# Antibody replacements at the surface of a DUF4177 protein

The target is a DUF4177 domain-containing protein from Cystobacterineae: MAPRRFEYRLVQSQEGRVTFVNGHWAGRVPIEEASRSTKPFESCLSVVDWLQTEGQQGWELVSATVEAAGGQNLTRLYLKRELG

The starting binder is an antibody Fv: VH: QITLKESGPTLVKPTQTLTLTCTFSGFSRSTKLVIDSWIRQPPGKALEWLASIMLFGKKKYNPSLKSRLTVTKDTSKNQVVLTMTNMDPVDTATYYCARLTDTLELYWGQGTLVTVSS VL: DIQMTQSPSSLSTSVGDRVTITCRASQDISNDLAWYQQKPGKAPKLLIYDATTLFSGVASRFSGSGSGTDFTFTISSLQPEDVATYFCQQLYYFPLTFGQGTKLEIK

The two are predicted to dock like this:
């Protein structure tokens, strides 16, 4: 039997919102506008809403971690999807 | 309800560095979308925003003063610190700290007058 | 940067009069506008946030209206204790900016 194959996605969340997917800004307004805003993550989906949407596309949450390096708490979500 | 109090020197000589500390005390239920800011008001003049530090430590500075300002946060002491270099008599003002909550309410400290004079 | 233009710069009216102060933002700031009262030697006191919402403990004679770029602050019936300078502030974009203030006096 051929080995099962997977693709992976690294997701960053801040304040319960998905901000970056594989290093790309995930907010609905351009990152330049968000960076000026007092509510920079308002246009980002909540983690729960984002997971529900991506789960319909076959993505599975594998792990979540919290990183405090650099003076900020960042939540990282590691997802996989089977190819094929 | 939270209380903010500014502390630091009230008299500074020209060219010296000003360090002001804002200490937060009292009850607070949320840390989401909290923005801590420093704002000054020269005597008889309009308020001028200096700097903010956001949740997760992102910092914003007044562009006209950015090279002179540093804001930091000490979460263990519940303090926010402003450093302003190369003080000049035109920087004489009442300096305020303020906190914007996630419900868009803004709480101010009482202010501290800083006089810059020879 | 967003400029806040406040009008008038001063006004003098009688106790019991209706007071109206306006604030114009140079760009759309949604409802992210606050109104403050400041008395000499005191910190600004928040009266209204989110353009229209009265802060806790603030008298009902104070109100705010507007959205986008044009905002209005109203005192329905001026009281002697309302002598102060009033400011608007936008909280939508950095840098945070304030109106220049309106000095309110009683004739």
């Amino acid at each position: 039997m051929a080995p099962r194959r997977f693709e992976y996605r690294l997701v960053q969340s801040q304040e319960g919102r998905v901000t970056f997917v594989n290093g790309h800004w995930a907010g609905r307004v351009p990152i330049e506008e968000a960076s000026r805003s007092t509510k920079p993550f308002e246009s980002c989906l909540s983690v729960v809403d984002w997971l529900q949407t991506e789960g319909q596309q076959g993505w599975e949450l594998v792990s979540a971690t919290v990183e405090a390096a650099g003076g900020q708490n960042l939540t990282r979500l590691y997802l996989k999807r089977e190819l094929g | 309800q939270i209380t903010l109090k500014e502390s630091g020197p009230t008299l500074v000589k020209p060219t010296q560095t000003l360090t002001l500390t804002c200490t937060f005390s009292g009850f607070s239920r949320s840390t989401k979308l909290v923005i801590d800011s420093w704002i000054r008001q020269p005597p008889g003049k309009a308020l001028e925003w200096l700097a903010s530090i956001m949740l997760f430590g992102k910092k914003k500075y007044n562009p006209s003063l950015k090279s002179r300002l540093t804001v930091t946060k000490d979460t263990s002491k519940n303090q926010v610190v402003l450093t302003m270099t190369n003080m000049d008599p035109v920087d004489t003002a009442t300096y305020y700290c303020a906190r914007l909550t996630d419900t868009l309410e803004l709480y101010w400290g009482q202010g501290t007058l800083v006089t810059v004079s020879s | 940067d967003i400029q806040m233009t406040q009008s008038p710069s001063s006004l003098s009216t009688s106790v019991g009069d209706r007071v109206t102060i306006t604030c114009r933002a140079s760009q759309d700031i949604s409802n992210d506008l606050a109104w403050y009262q400041q008395k000499p030697g005191k910190a600004p006191k928040l009266l209204i946030y989110d353009a229209t919402t009265l802060f806790s403990g603030v008298a009902s004679r104070f109100s705010g209206s507007g959205s986008g770029t044009d905002f209005t602050f109203t005192i329905s019936s001026l009281q002697p204790e309302d002598v102060a300078t009033y400011f608007c502030q936008q909280l939508y974009y950095f840098p945070l900016t304030f109106g220049q203030g309106t000095k309110l006096e009683i004739k």

The site includes helical target residues E33, S35 and R36 and the loop from S37 to F41, met largely by the light chain's CDR-L3. The heavy chain reaches this stretch too, along with target Q14, E15, Q72 and N73.

Binder residues are marked heavy or light, and numbering is sequential along each chain. All structures and binding effects here are computed predictions, not experimental findings. Each mutant is made from, and compared with, the best design so far.

## Heavy F56→Y / light F94→M

Heavy F56 rests against target Q14, E15, Q72 and N73, and light F94 against target S37 and T38. Is binding up, down or flat after both are replaced?

Prediction: Down. The mutant cannot be placed reliably, and neither replacement can be blamed alone.

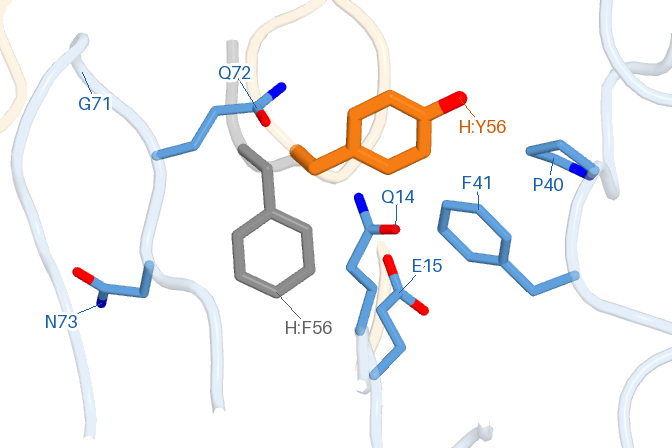
Heavy F56→Y overlaid on the earlier pose near target Q14, E15 and Q72, with the old side chain gray, the new one orange and target residues blue. Dashes in these pictures mark polar contacts in a single prediction; the text counts only contacts that most of the models share.

## Heavy L55→N / light F94→R

Heavy L55 touches target E15, while light F94 shares a backbone hydrogen bond with target R36. Does this polar pair favour or disfavour binding?

Prediction: It disfavours binding. Arginine may be unwelcome beside the positive target R36, though the pose is uncertain and the effects are not separated.

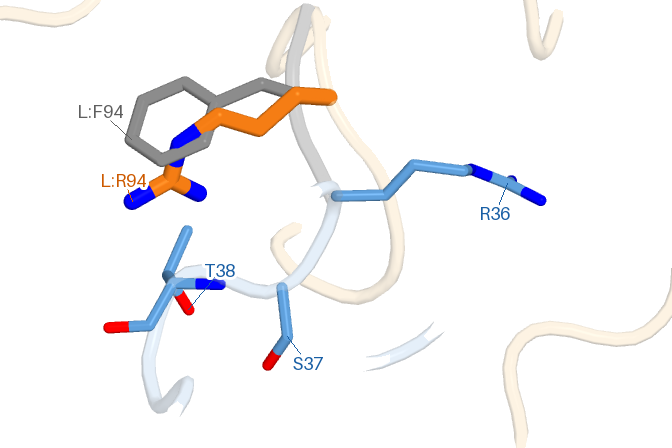
Light F94→R overlaid on the earlier pose beside target R36, S37 and T38.

## Light Y92→S

Light Y92 hydrogen-bonds to target T38 through its backbone. Does serine weaken the interaction?

Prediction: No, it is essentially unaffected, and tyrosine stays. The new contacts are unclear, but serine could plausibly make the same backbone bonds.

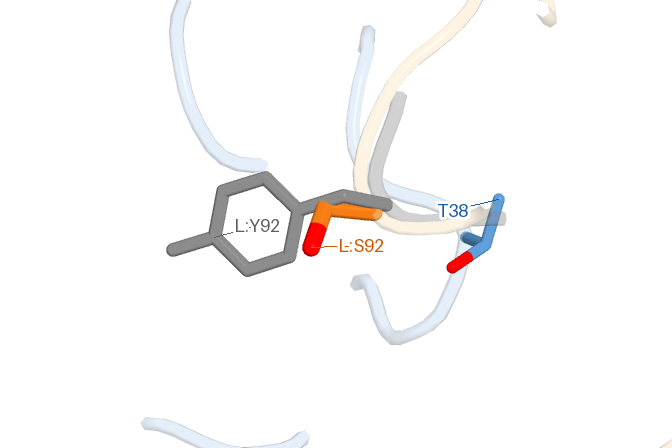
Light Y92→S beside target T38.

## Heavy L55→Q / heavy F56→I

Both residues contact target E15, and heavy F56 also meets target Q14, Q72 and N73. Would the antibody bind better or worse with glutamine and isoleucine?

Prediction: Neither, it should be similar, so the pair is not kept. Both new residues lean on target Q72, and heavy I56 reaches target F41, perhaps offsetting the lost contacts.

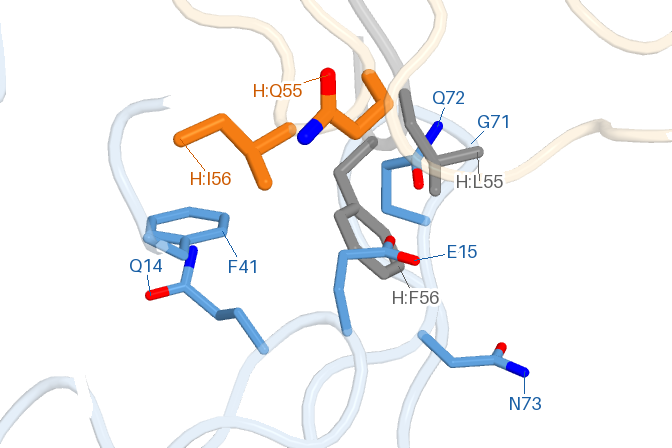
Heavy L55→Q / heavy F56→I near target Q14, E15, F41 and Q72.

## Heavy G57→L / light F94→S

Heavy G57 only grazes target Q72, whereas light F94 covers target S37 and T38. Does binding go up, go down or stay flat?

Prediction: Down. No dependable pose emerges. Losing the ring's packing is one possible cause, and the added leucine bulk is another.

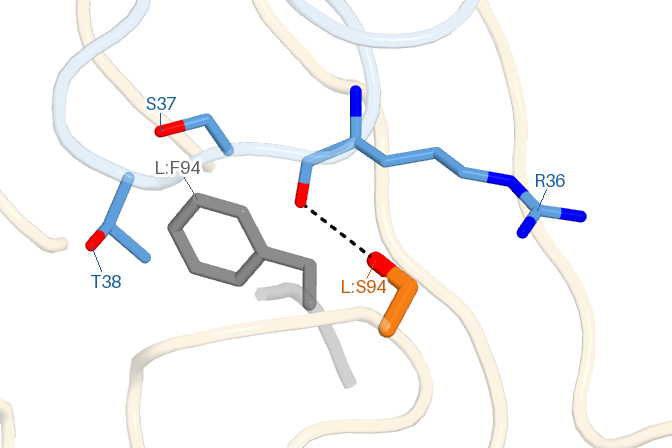
Light F94→S beside target R36, S37 and T38.

## Light F94→W / light L96→T

Light F94 lies against target T38, which light L96 just brushes. Do a larger ring and a small polar neighbour favour binding?

Prediction: They disfavour it. Tryptophan might crowd the target loop, or threonine might remove hydrophobic support; the structure is too uncertain to tell.

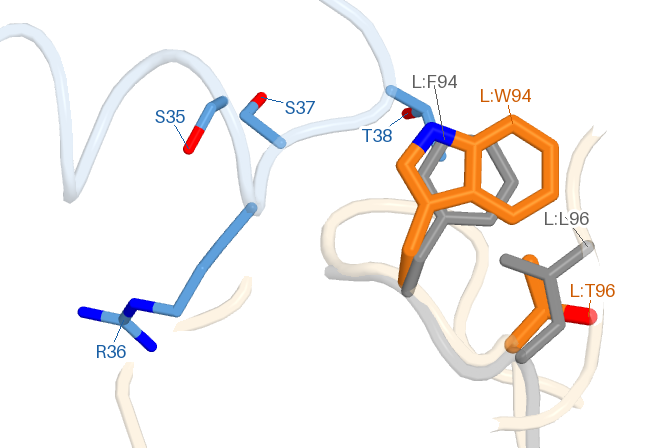
Light F94→W / light L96→T near target S35 through T38.

## Light Y93→L

Light Y93 hydrogen-bonds to target E33 and nestles against target E33, R36 and S37. Does leucine weaken the interaction?

Prediction: Yes, it does. Its placement is unresolved, but leucine lacks both the hydroxyl and the flat ring, which probably explains the loss.

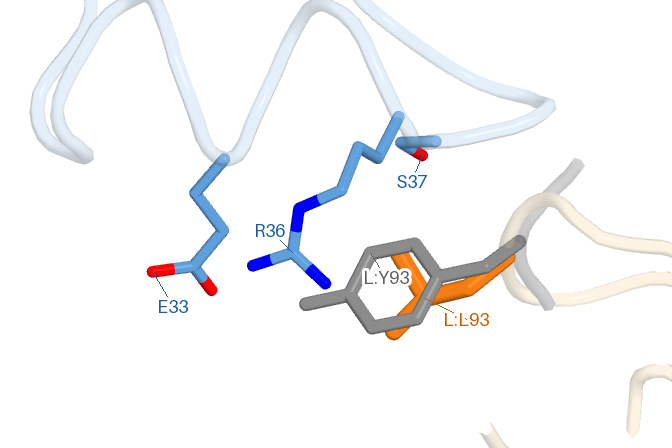
Light Y93→L beside target E33, R36 and S37.

## Heavy D102→E / light Y93→L

Heavy D102, in CDR-H3, has no lasting target contact, while light Y93 bonds to target E33. Is binding better or worse when a longer acid accompanies the leucine?

Prediction: Worse, apparently. The pose is unreliable, but the leucine is unfavourable alone, and glutamate does not rescue it.

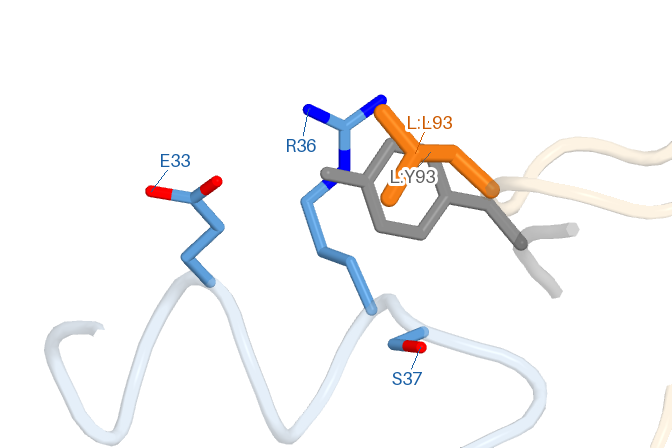
Light Y93→L in the double mutant, with target E33, R36 and S37.

## Light Y93→K

Light Y93 touches both acidic E33 and basic R36 on the target. With lysine there, is binding up, down or flat?

Prediction: Down. Lysine could in principle pair with target E33, but no trustworthy pose shows this. A flexible cation seems a poor substitute for the ring.

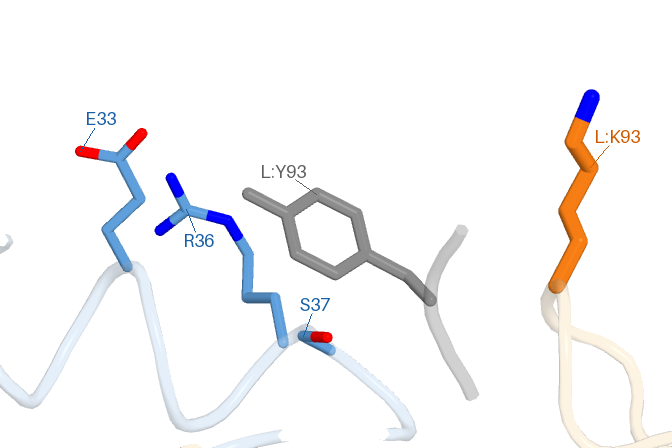
Light Y93→K beside target E33, R36 and S37.

## Heavy K60→L / light L91→H

Heavy K60 hydrogen-bonds to the backbone of target S35, and the backbone of light L91 bonds to target T38. Does replacing both favour or disfavour binding?

Prediction: It disfavours binding. Leucine cannot make the lysine's bond, and histidine might distort CDR-L3, but the uncertain geometry confirms neither idea.

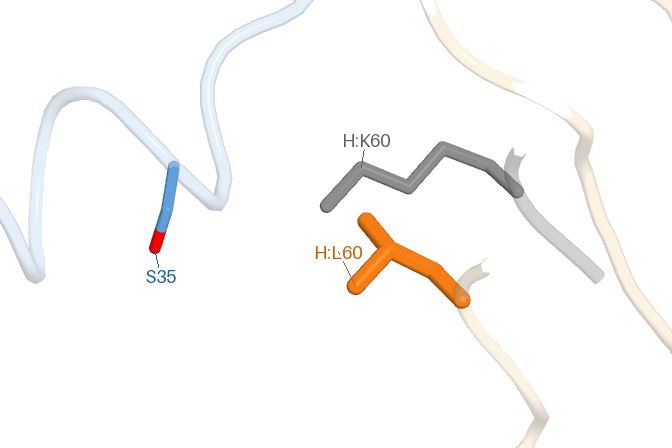
Heavy K60→L beside target S35.

## Heavy K32→H / light Q27→H

Heavy K32, in CDR-H1, skims target E15, and light Q27, in CDR-L1, makes no consistent contact. Do two histidines weaken the interaction?

Prediction: Yes, they weaken it. The mutant has no settled pose, and such marginal starting contacts do not explain the result.

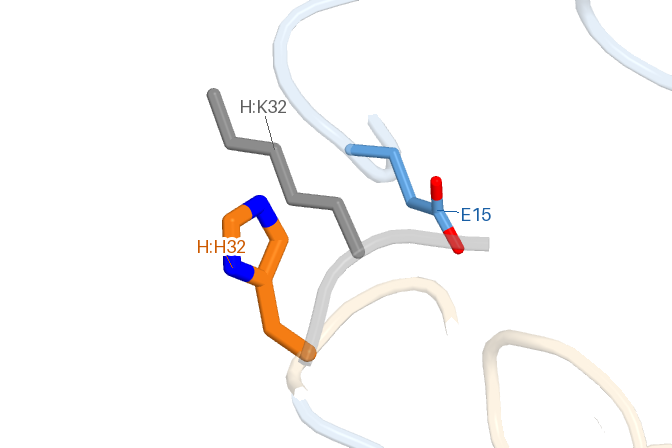
Heavy K32→H overlaid on the earlier pose beside target E15.

## Heavy F56→W

Heavy F56, in CDR-H2, sits among target Q14, E15, Q72 and N73. Would the antibody bind better or worse with a larger ring?

Prediction: About the same, so phenylalanine stays. The tryptophan's contacts are uncertain, but this patch seems to accept several hydrophobic shapes.

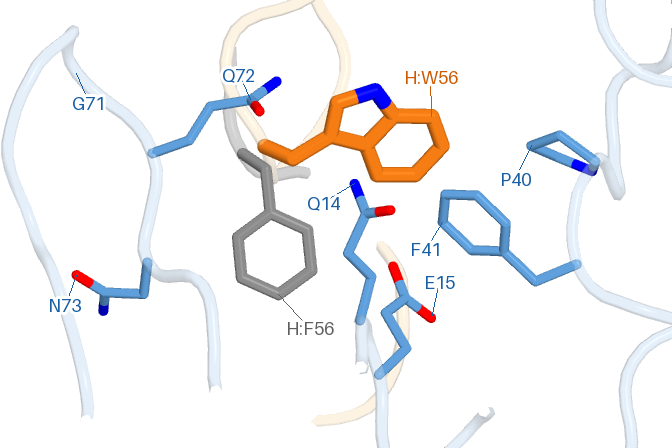
Heavy F56→W overlaid on the earlier pose near target Q14, E15, F41 and Q72.

## Heavy L55→G / heavy L104→N

Heavy L55 rests on target E15, while heavy L104, in CDR-H3, has no regular partner on the target. Is binding up, down or flat without these leucines?

Prediction: Up, making this the best design so far. Heavy G55 makes no stable contact, heavy N104 grazes target K39, and heavy M54 gains packing against target T38. Removing a greasy side chain near either target charge may help, as may a more flexible CDR-H2, but the credit cannot be divided.

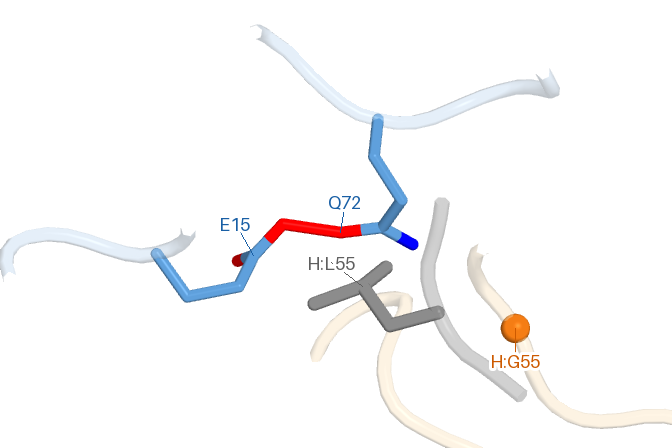
Heavy L55→G near target E15 and Q72.

## Light L96→N

Light L96 makes only glancing contact with target T38. Does asparagine favour or disfavour binding?

Prediction: It strongly disfavours binding, and leucine stays. No clear pose results, and the faint contact hardly explains so large a loss. This position typically lies where the heavy and light chains meet, so leucine may support the binding surface from beneath.

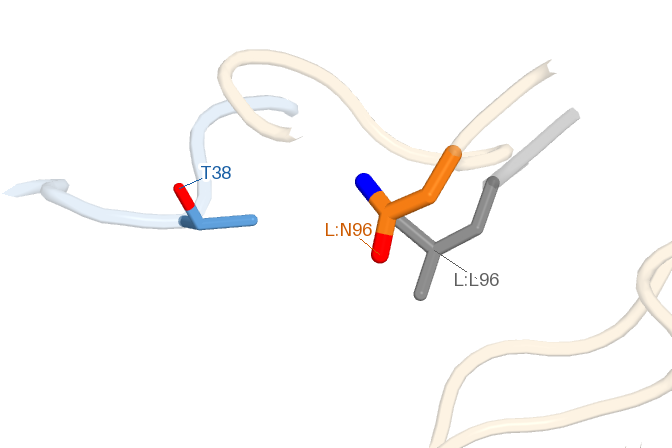
Light L96→N beside target T38.

## Heavy G57→D

In the best design so far, heavy G57 has no persistent target contact. Does aspartate weaken the interaction?

Prediction: No, the interaction tightens greatly, and the replacement is carried forward. Heavy D57 only brushes target G70, but neighbouring heavy F56 gains packing against target Q14, A69 and N73 relative to the preceding design, while heavy M54 loses target T38. The benefit may be indirect, with aspartate settling CDR-H2 into a shape that seats the ring.

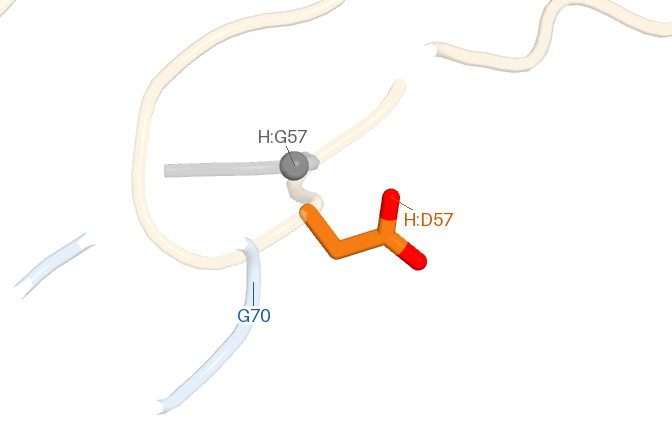
Heavy G57→D beside target G70.

## Light Y93→T

Light Y93 still bonds to target E33 and lies along target R36 and S37. Would the antibody bind better or worse with threonine?

Prediction: Far worse, so tyrosine stays. Light T93 hydrogen-bonds to the backbone of target R36 but appears too short to preserve the packing or reach target E33.

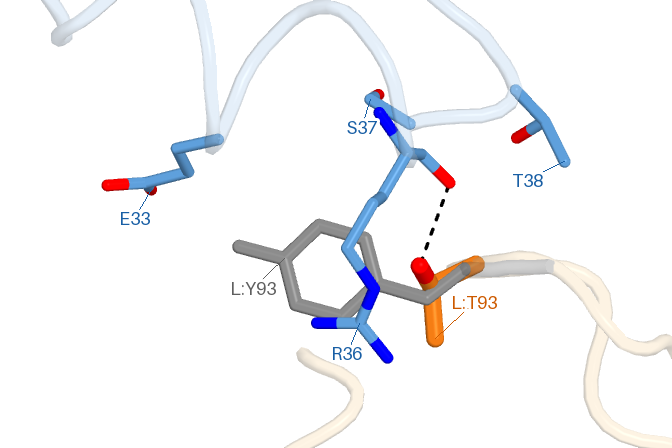
Light Y93→T near target E33, R36, S37 and T38.

## Heavy K60→H / heavy N104→E

Heavy K60 bonds to the backbone of target S35, and heavy N104 now hydrogen-bonds to target K39. Is binding up, down or flat after this pair?

Prediction: Up, and both are kept. Heavy H60 scarcely reaches target S35, while heavy E104 forms a salt bridge with target K39. That charge pairing is a plausible reason, although neither replacement is tested alone.

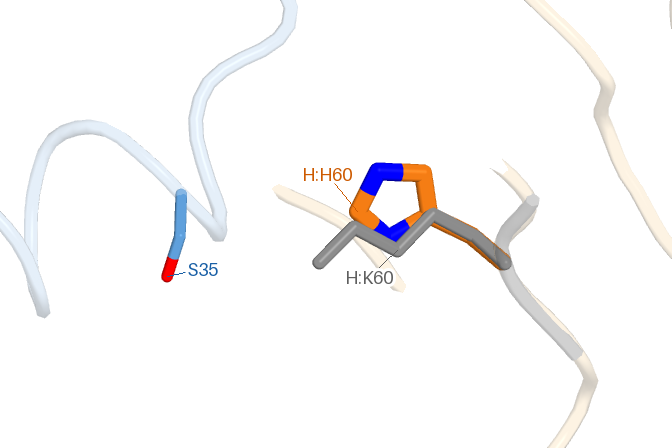
Heavy K60→H beside target S35.

## What does this target want from a binder?

The overall best design carries heavy L55→G / G57→D / K60→H / L104→E and the starting light chain: VH: QITLKESGPTLVKPTQTLTLTCTFSGFSRSTKLVIDSWIRQPPGKALEWLASIMGFDKKHYNPSLKSRLTVTKDTSKNQVVLTMTNMDPVDTATYYCARLTDTEELYWGQGTLVTVSS VL: DIQMTQSPSSLSTSVGDRVTITCRASQDISNDLAWYQQKPGKAPKLLIYDATTLFSGVASRFSGSGSGTDFTFTISSLQPEDVATYFCQQLYYFPLTFGQGTKLEIK

It is predicted to bind far better than the start, and its interface is modelled with moderate confidence.

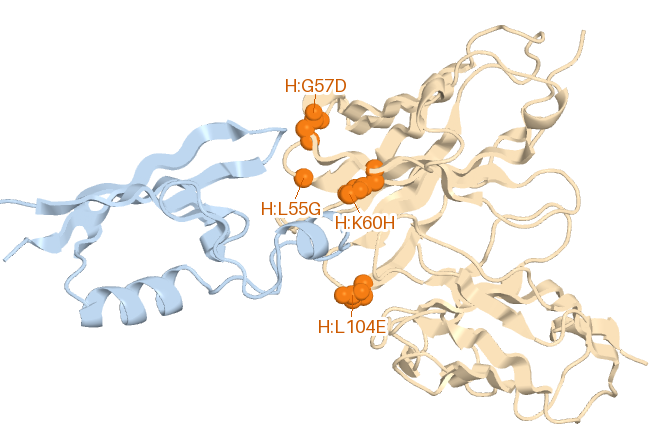
The whole final complex, with the target pale blue, the binder pale orange and side chains that differ from the start as orange spheres.

The predictions favour a CDR-L3 that holds target R36 and T38 through the backbone of light L91, Y92 and F94. Light 92 tolerates serine, but light 93 prefers tyrosine, for its packing and its bond to target E33, over leucine, lysine or threonine. Light F94 is best retained, though it is only ever replaced alongside another residue, and polar replacements at light L96 are best avoided.

On the heavy chain, the predictions favour hydrophobic contacts from heavy L33, I35 and M54 to target E15, T38 and P40, respectively. They also favour a sizeable hydrophobic residue at heavy 56, flanked by glycine and aspartate and facing target Q14, F41, A69 and Q72 through L74. Finally, they suggest offering target K39 acidic partners on both chains, at light D32 and heavy E104.